Ranking nanobody variants against a UPF0033 domain protein

The target is a UPF0033 domain-containing protein from Alphaproteobacteria.

Target sequence: MQQIDVTGLKAPLPILKIRRALSAMAHDDVLMVVADDPDLVMVLPAFCEQAGHRLIMARQNGPCFYFELARGGATQKNTPHAFLQHAS

Starting nanobody, numbered sequentially rather than by an antibody scheme: EVQLVESGGGLVQAGGSLRLSCAASGFTGVRDDWGWYRQAPGKQRVVVASITDGGRTSYSNSVKGRFTISRDNAKNTVYLQMNSLKPEDTAVYYCAKALPERADYGGDFKYYWGQGTQVTVSS

Modelled complex:
């Protein structure tokens, strides 16, 4: 499990770093993200659907947010609702 | 279980306005974030607007200045005011809510999605 820390970064840097990290990982590997930008809570589900990744877990502890993202396959155009399955 | 129901969609001429509502039923924590997303035919679902627990809003570039997200905590409802509508705004609009499993300060979020409401903007 790889981890990145995107605290202190402003849009669009958190998403760019997350995308770069996931692109370098094997399929089904998990990335742990530490962030402090609250906008990511509602942005990451859409990002994962668009990029074919899965949002496994989202959590808050104090000012920090923690997300686990699973690296998806090369092309994941299975259903428009895949993101509901991954967010649960 | 939390359920979200969107309403307010319909057919409108370009330049017109619509107001979408999304009401949540079931358990609702004190810490929650809301979002509006849309999916045009043949396209992937994208975030349109979001509002955090603290009231901070965010918008996609394509809707800034035309759409306004707001919330009414007493009614457990989020709204999307859509002004100056364009044909390219035609989509199914979904609301979503991120809700912590516990009412306290920390913990996992769960994401809940509505069924969607159709918005059609004719030229």
């Amino acid at each position: 499990m790889q981890q990145i820390d995107v605290t202190g970064l402003k849009a669009p840097l958190p998403i760019l770093k997350i995308r770069r990290a996931l692109s370098a990982m094997a399929h089904d590997d998990v990335l742990m993200v530490v962030a402090d930008d609250p906008d990511l809570v509602m942005v990451l589900p859409a990002f994962c659907e668009q990029a074919g990744h899965r949002l496994i877990m989202a959590r808050q502890n104090g000012p920090c947010f923690y997300f686990e993202l699973a690296r998806g396959g090369a092309t994941q155009k299975n259903t428009p609702h895949a993101f509901l399955q991954h967010a649960s | 279980e939390v359920q979200l129901v969107e309403s307010g969609g319909g057919l409108v001429q370009a330049g017109g306005s619509l107001r979408l509502s999304c009401a949540a039923s079931g358990f609702t924590g004190v810490r929650d974030d809301w979002g509006w997303y849309r999916q045009a035919p043949g396209k992937q679902r994208v975030v349109v607007a979001s509002i955090t627990d603290g009231g901070r809003t965010s918008y996609s570039n394509s809707v800034k200045g035309r759409f306004t997200i707001s919330r009414d905590n007493a009614k457990n409802t989020v709204y999307l005011q859509m002004n100056s509508l364009k044909p390219e705004d035609t989509a199914v609009y979904y609301c979503a809510k991120a809700l912590p499993e516990r009412a306290d300060y920390g913990g996992d979020f769960k994401y809940y999605w509505g069924q969607g409401t159709q918005v059609t903007v004719s030229s």

Every structure and outcome here is a computed prediction, not a lab measurement.

The first variant combines Asp33Tyr and Tyr111Met, and is predicted to be strongly affinity-reducing against the starting design, our initial baseline. The binder's Asp33, in CDR1, rests against target Val41 and Met42. Its Tyr111, in CDR3, hydrogen-bonds to the backbone of target Val41 and nestles among Val41, Pro45, Leu55 and Ala58. Methionine cannot reproduce that bond, but the variant has no reliable modelled placement, and either mutation could be responsible.

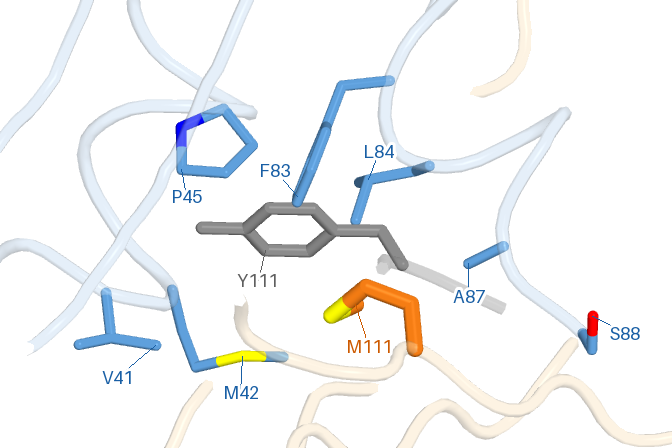
Tyr111Met, with the old side chain gray, the new one orange, and target residues including Val41, Met42 and Pro45 blue. In every panel, a dashed line is a polar contact in that particular model; the description keeps to bonds found in a majority of the models.

When it comes to Arg31Ser with Phe109Ala, predicted binding gets far worse. The binder's Arg31 hydrogen-bonds to target Gln60, while its Phe109 lies against target Val41, Ala58, Arg59, Gln60 and Phe65 and pairs backbones with Ala58. Alanine would leave much of that surface uncovered, though the new pose is uncertain and the lost arginine may matter too.

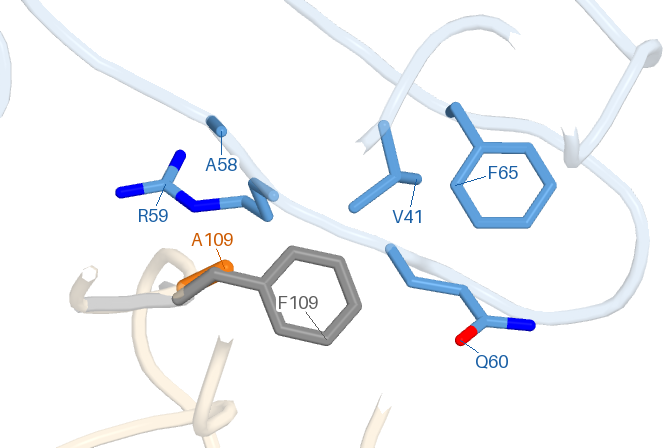
Phe109Ala laid onto the baseline pose, near target Val41, Ala58 and Phe65.

The short verdict on Asp108Gly with Tyr111Phe is much worse predicted binding. Glycine removes the charge behind a salt bridge to target Arg59, and phenylalanine lacks the hydroxyl that reaches the backbone of target Val41. No dependable pose emerges, and the two losses cannot be separated.

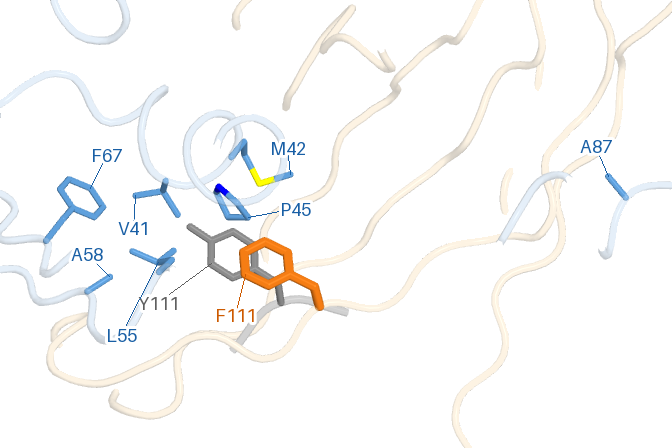
Tyr111Phe beside target Val41, Pro45, Leu55 and Ala58.

Checked in silico, Arg56Tyr looks like a major downgrade. In CDR2, the binder's Arg56 forms salt bridges with target Asp37 and Asp39. The tyrosine's placement is unclear, but a neutral ring is probably a poor substitute for a positive charge beside this acidic patch.

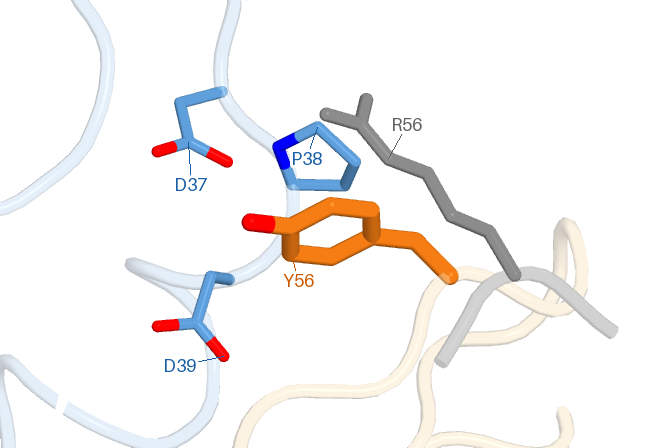
Arg56Tyr beside target Asp37, Pro38 and Asp39.

With Trp34Tyr built in, the target is expected to find the nanobody a looser partner. The binder's Trp34 only grazes target Met42, and the variant has no trustworthy pose, so contacts do not explain the drop. The tryptophan may instead support the shape of CDR1.

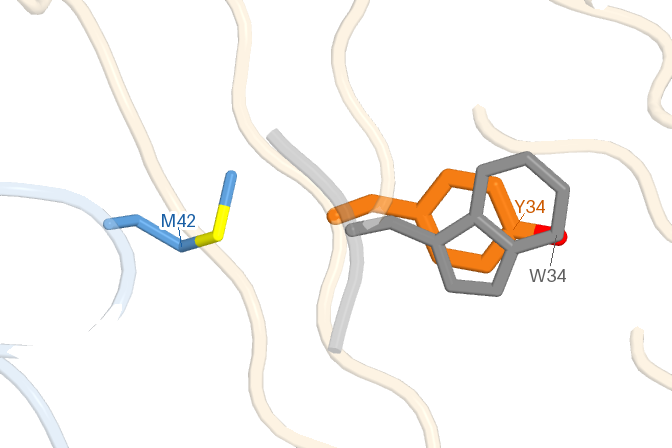
Trp34Tyr near target Met42.

Let's talk about Thr52His with Tyr111Met: the pair hurts predicted binding. The binder's small Thr52 sits against target Pro38, where histidine might crowd it, and methionine again removes the ring and hydroxyl at binder position 111. With the new arrangement unresolved, both explanations remain guesses.

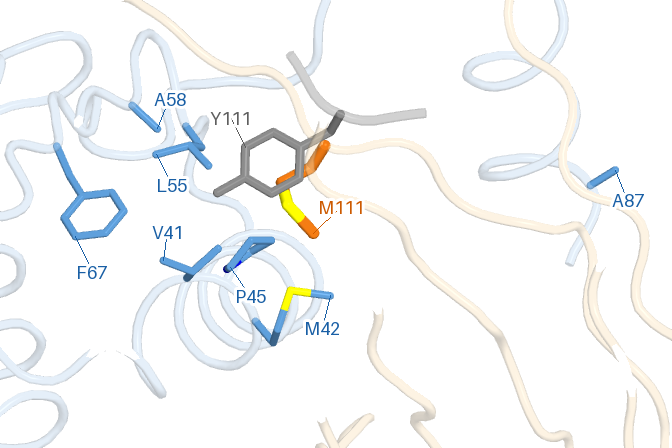
Tyr111Met with target Val41, Pro45, Leu55 and Ala58.

On its own, Tyr111His is predicted to be strongly affinity-reducing. Histidine is aromatic and can donate a hydrogen bond, yet the complex no longer models convincingly. Being shorter and more polar than tyrosine, it may be unable to reach the backbone of target Val41 while also covering the nonpolar Pro45 and Leu55.

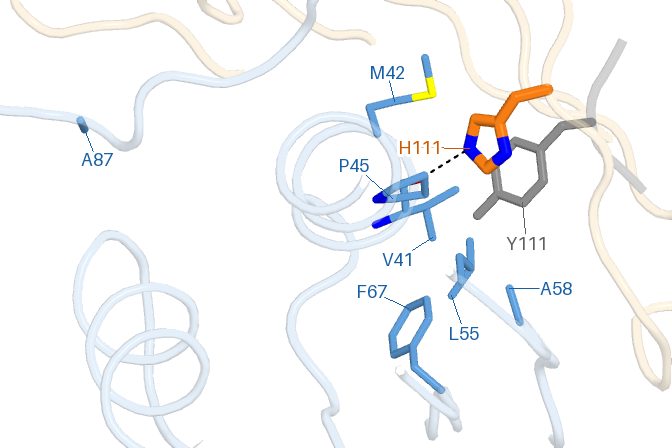
Tyr111His near target Val41, Pro45 and Leu55.

As for Arg56Tyr with Ala98Tyr, modelled binding gets much worse. The charge facing target Asp37 and Asp39 is removed again, and a bulky ring replaces the binder's Ala98, which just brushes target Val41 and Met42. The pose is uncertain, and the added tyrosine shows no sign of compensating for the missing arginine.

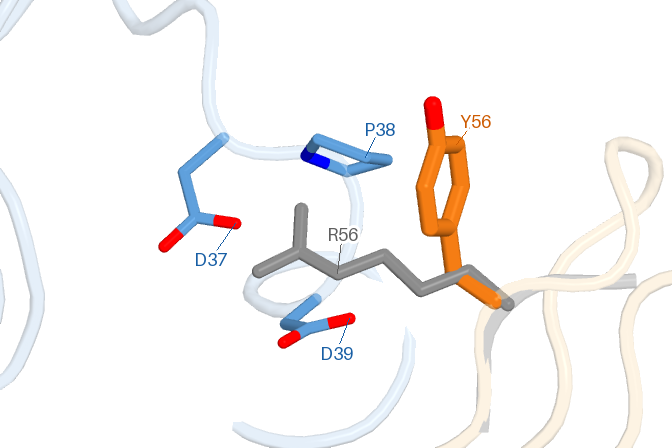
Arg56Tyr laid onto the baseline pose, beside target Asp37, Pro38 and Asp39.

In a word, the prediction for Tyr105Asp with Tyr111Trp is worse. The binder's Tyr105 has no consistent target partner in this baseline, so suspicion falls on position 111, where tryptophan is larger and puts its hydrogen-bond donor elsewhere. Without a reliable pose, an effect of the new aspartate cannot be excluded.

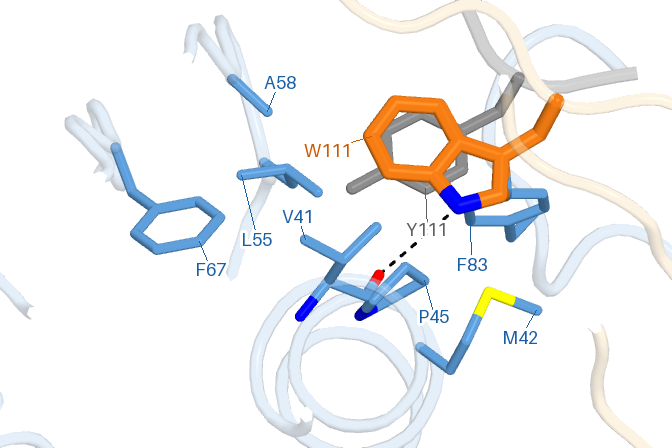
Tyr111Trp among target Val41, Pro45, Leu55 and Phe67.

In silico, Phe109Met looks like a large downgrade. Methionine keeps this binder position hydrophobic, but the variant cannot be placed with confidence. Greasiness alone seems insufficient beside target Val41, Ala58 and Phe65, perhaps because a flexible, unbranched chain holds its shape less well than a ring.

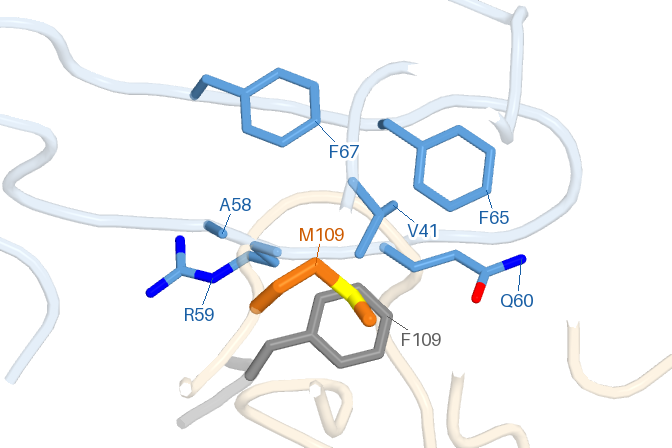
Phe109Met laid onto the baseline pose, near target Val41, Ala58 and Phe65.

A nanobody carrying Trp34Val and Tyr111Leu is expected to be a far looser partner. Leucine offers nonpolar bulk but no side-chain hydrogen bond to target Val41, and valine removes most of the tryptophan near target Met42. The new contacts are unknown, though both binder positions have already fared poorly when mutated alone.

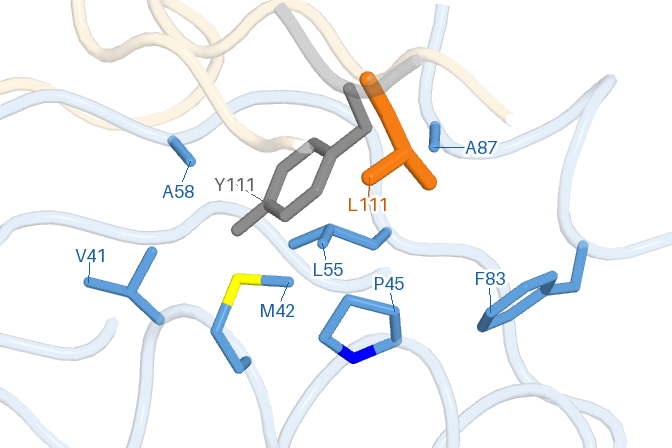
Tyr111Leu laid onto the baseline pose, near target Val41, Pro45 and Leu55.

Consider Arg31Leu with Tyr111Val, which badly hurts predicted binding. Both mutations replace hydrogen-bonding side chains with hydrocarbon, presumably sacrificing the bonds to target Gln60 and Val41. There is no credible pose to show which matters more.

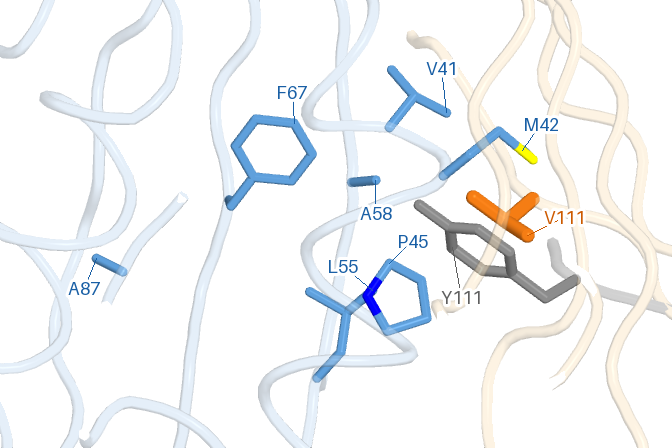
Tyr111Val with target Val41, Met42, Pro45 and Leu55.

Pro100Trp with Gly107Glu is predicted to be affinity-enhancing. In CDR3, Pro100 makes no lasting target contact, whereas Trp100 hydrogen-bonds to target Gln60. The binder's Glu107 keeps glycine's backbone bond to that same glutamine. The pose shifts, bringing binder Phe109 against target Phe67, while binder Thr52 leaves target Pro38 and binder Arg56 loses its bridge to target Asp37. The new hydrogen bond is a plausible source of the gain, though neither mutation is tested alone. Both enter the baseline.

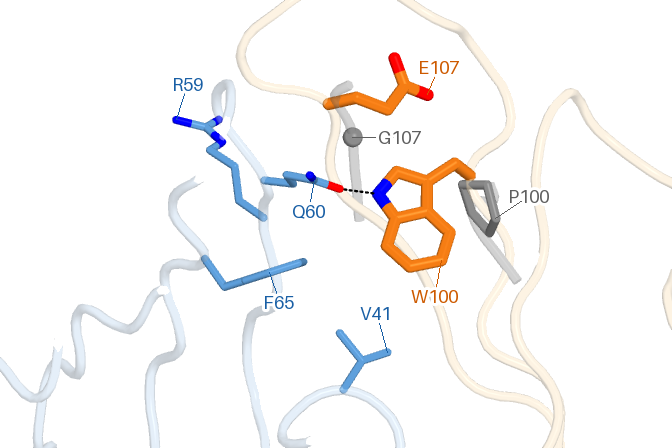
Gly107Glu and Pro100Trp with target Val41, Arg59, Gln60 and Phe65.

When it comes to Glu107Leu, predicted binding gets worse. The backbone bond to target Gln60 survives, so the contacts offer no explanation. Leucine may simply be less suited to this part of the loop, and Glu107 stays.

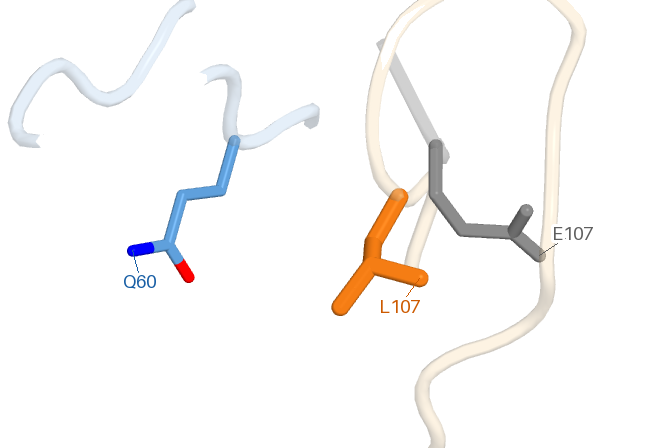
Glu107Leu beside target Gln60, with the old binder laid onto the new pose.

Summed up briefly, the prediction for Asp33Met is far better. In the baseline, binder Asp33 touches only target Met42, while methionine lies against both Val41 and Met42. Replacing a charge with a nonpolar chain probably suits this greasy helix surface, since burying a carboxylate costs it favorable contacts with water. The binder's framework Arg45 also gains a salt bridge to target Glu49. Met33 is carried forward.

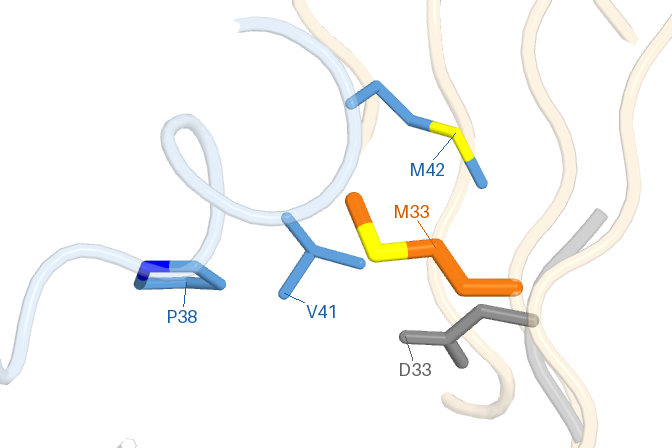
Asp33Met beside target Pro38, Val41 and Met42.

Checked computationally, Tyr105His with Tyr111Phe looks like a steep downgrade. Binder position 105 merely trades a glancing contact with target Asn61 for one with Arg59. The binder's Phe111 loses the hydrogen bond to target Val41 and the packing with Val41 and Leu55, lying against Met42 and Pro45 in a shifted pose. Binder Trp100 gains contact with target Val41, but binder Arg45 loses its bonds to target Glu49 and Gln50. This suggests that the hydroxyl of Tyr111 holds its ring in place, although the accompanying mutation prevents a clean test. Neither is kept.

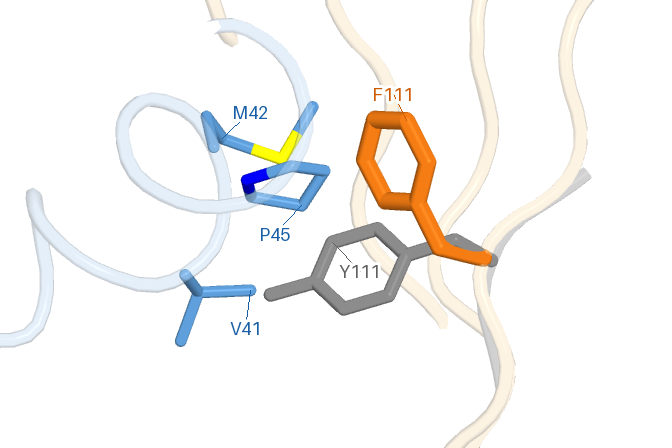
Tyr111Phe near target Val41, Met42 and Pro45, with the old binder laid onto the new pose.

If Arg56Ile and Gly106Lys go in, the target is expected to find a looser partner. Isoleucine gives up the salt bridge to target Asp39 and makes no stable contact in return. The binder's Gly106 has a backbone hydrogen bond to target Arg59, whereas lysine only skims Arg59, Gln60 and Asn61. Either loss could explain the decline, and the baseline stands.

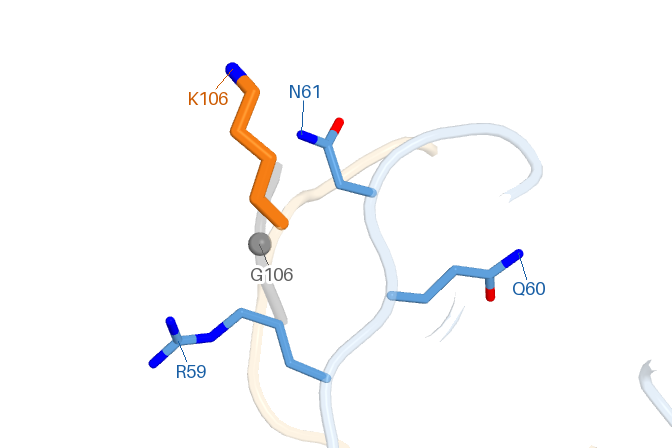
Gly106Lys beside target Arg59, Gln60 and Asn61.

Consider Phe109Ile with Lys110His, which helps predicted binding. Isoleucine retains the backbone bond to target Ala58 and the packing with Val41, Ala58, Arg59 and Phe65, though it no longer reaches Phe67. Binder position 110 loses only a faint touch on target Ser88. Elsewhere, binder Trp100 settles against target Val41 and binder Arg45 against target Glu49, while binder Val47 parts from target Val43. A compact, branched chain may fit position 109 where alanine and methionine do not, but those were tried on a different baseline, and His110 may share the credit. Both mutations are kept.

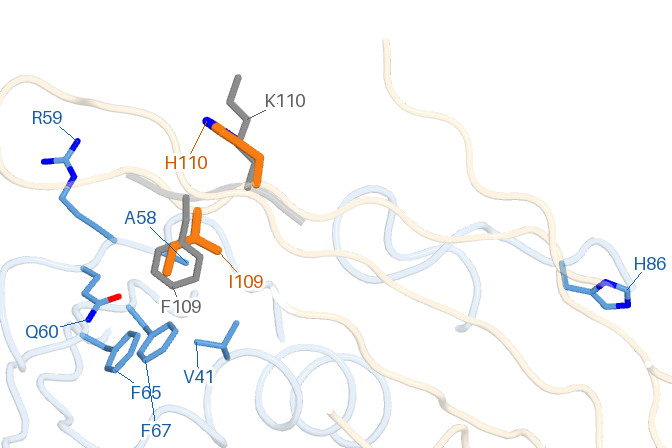
Phe109Ile and Lys110His with target Val41, Ala58, Arg59, Phe65 and Phe67.

Ser50Val with Ala103Gln is predicted to be roughly affinity-neutral. The binder's Val50 keeps serine's contact with target Met42 and adds Leu84, while its residue 103 has no steady partner before or after. As the pose shifts, binder Val47, Arg56 and Thr57 pick up target Leu84, His86 and Ala87 respectively, and binder Trp113 loses target Phe83. These extra contacts near the target's C-terminus seem to bring no net benefit, and the baseline is unchanged.

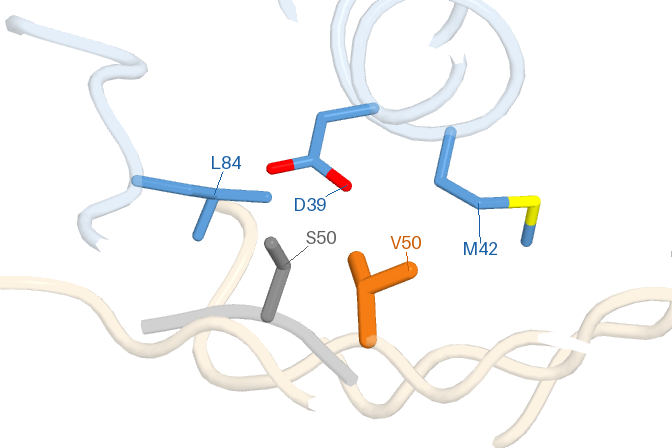
Ser50Val near target Asp39, Met42 and Leu84.

The best design overall carries Asp33Met, Pro100Trp, Gly107Glu, Phe109Ile and Lys110His. It has a confidently modelled interface and is predicted to bind far better than the start.

Its sequence: EVQLVESGGGLVQAGGSLRLSCAASGFTGVRDMWGWYRQAPGKQRVVVASITDGGRTSYSNSVKGRFTISRDNAKNTVYLQMNSLKPEDTAVYYCAKALWERADYGEDIHYYWGQGTQVTVSS

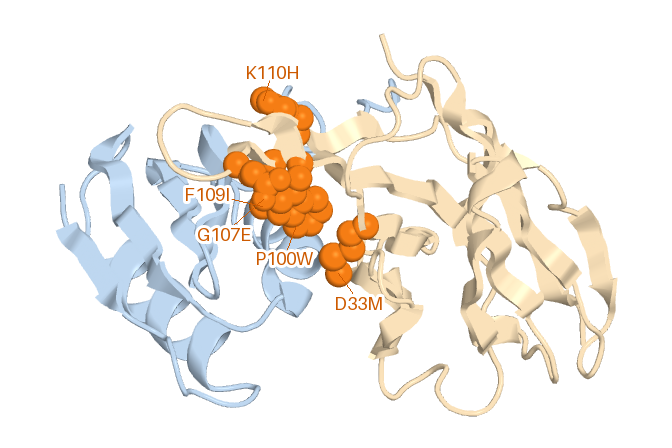
The whole final complex, with the target pale blue, the binder pale orange and side chains that differ from the start as orange spheres.

The predictions favor a binder that covers the target's nonpolar helix residues Val41, Met42 and Pro45 while pairing its CDR3 backbone with the strand at target Ala58 and Gln60. On the binder, that means nonpolar methionine rather than aspartate at 33, and tyrosine at 111, supplying both a ring and a hydroxyl. Position 109 appears to need a firmly shaped hydrophobic side chain, such as isoleucine or phenylalanine. Tryptophan at 100, favored together with glutamate at 107, reaches both target Val41 and Gln60.

Around that core, the favored design keeps binder Arg56 against target Asp39, binder Arg45 against target Glu49, binder Asp108 against target Arg59 and binder Arg31 against target Gln60. The predictions argue against replacing the binder's Tyr111 or Trp34, removing its charge at 56, or putting leucine at 107 or methionine at 109. Alanine at 109 and lysine at 106 also look risky, though each appears only alongside another mutation.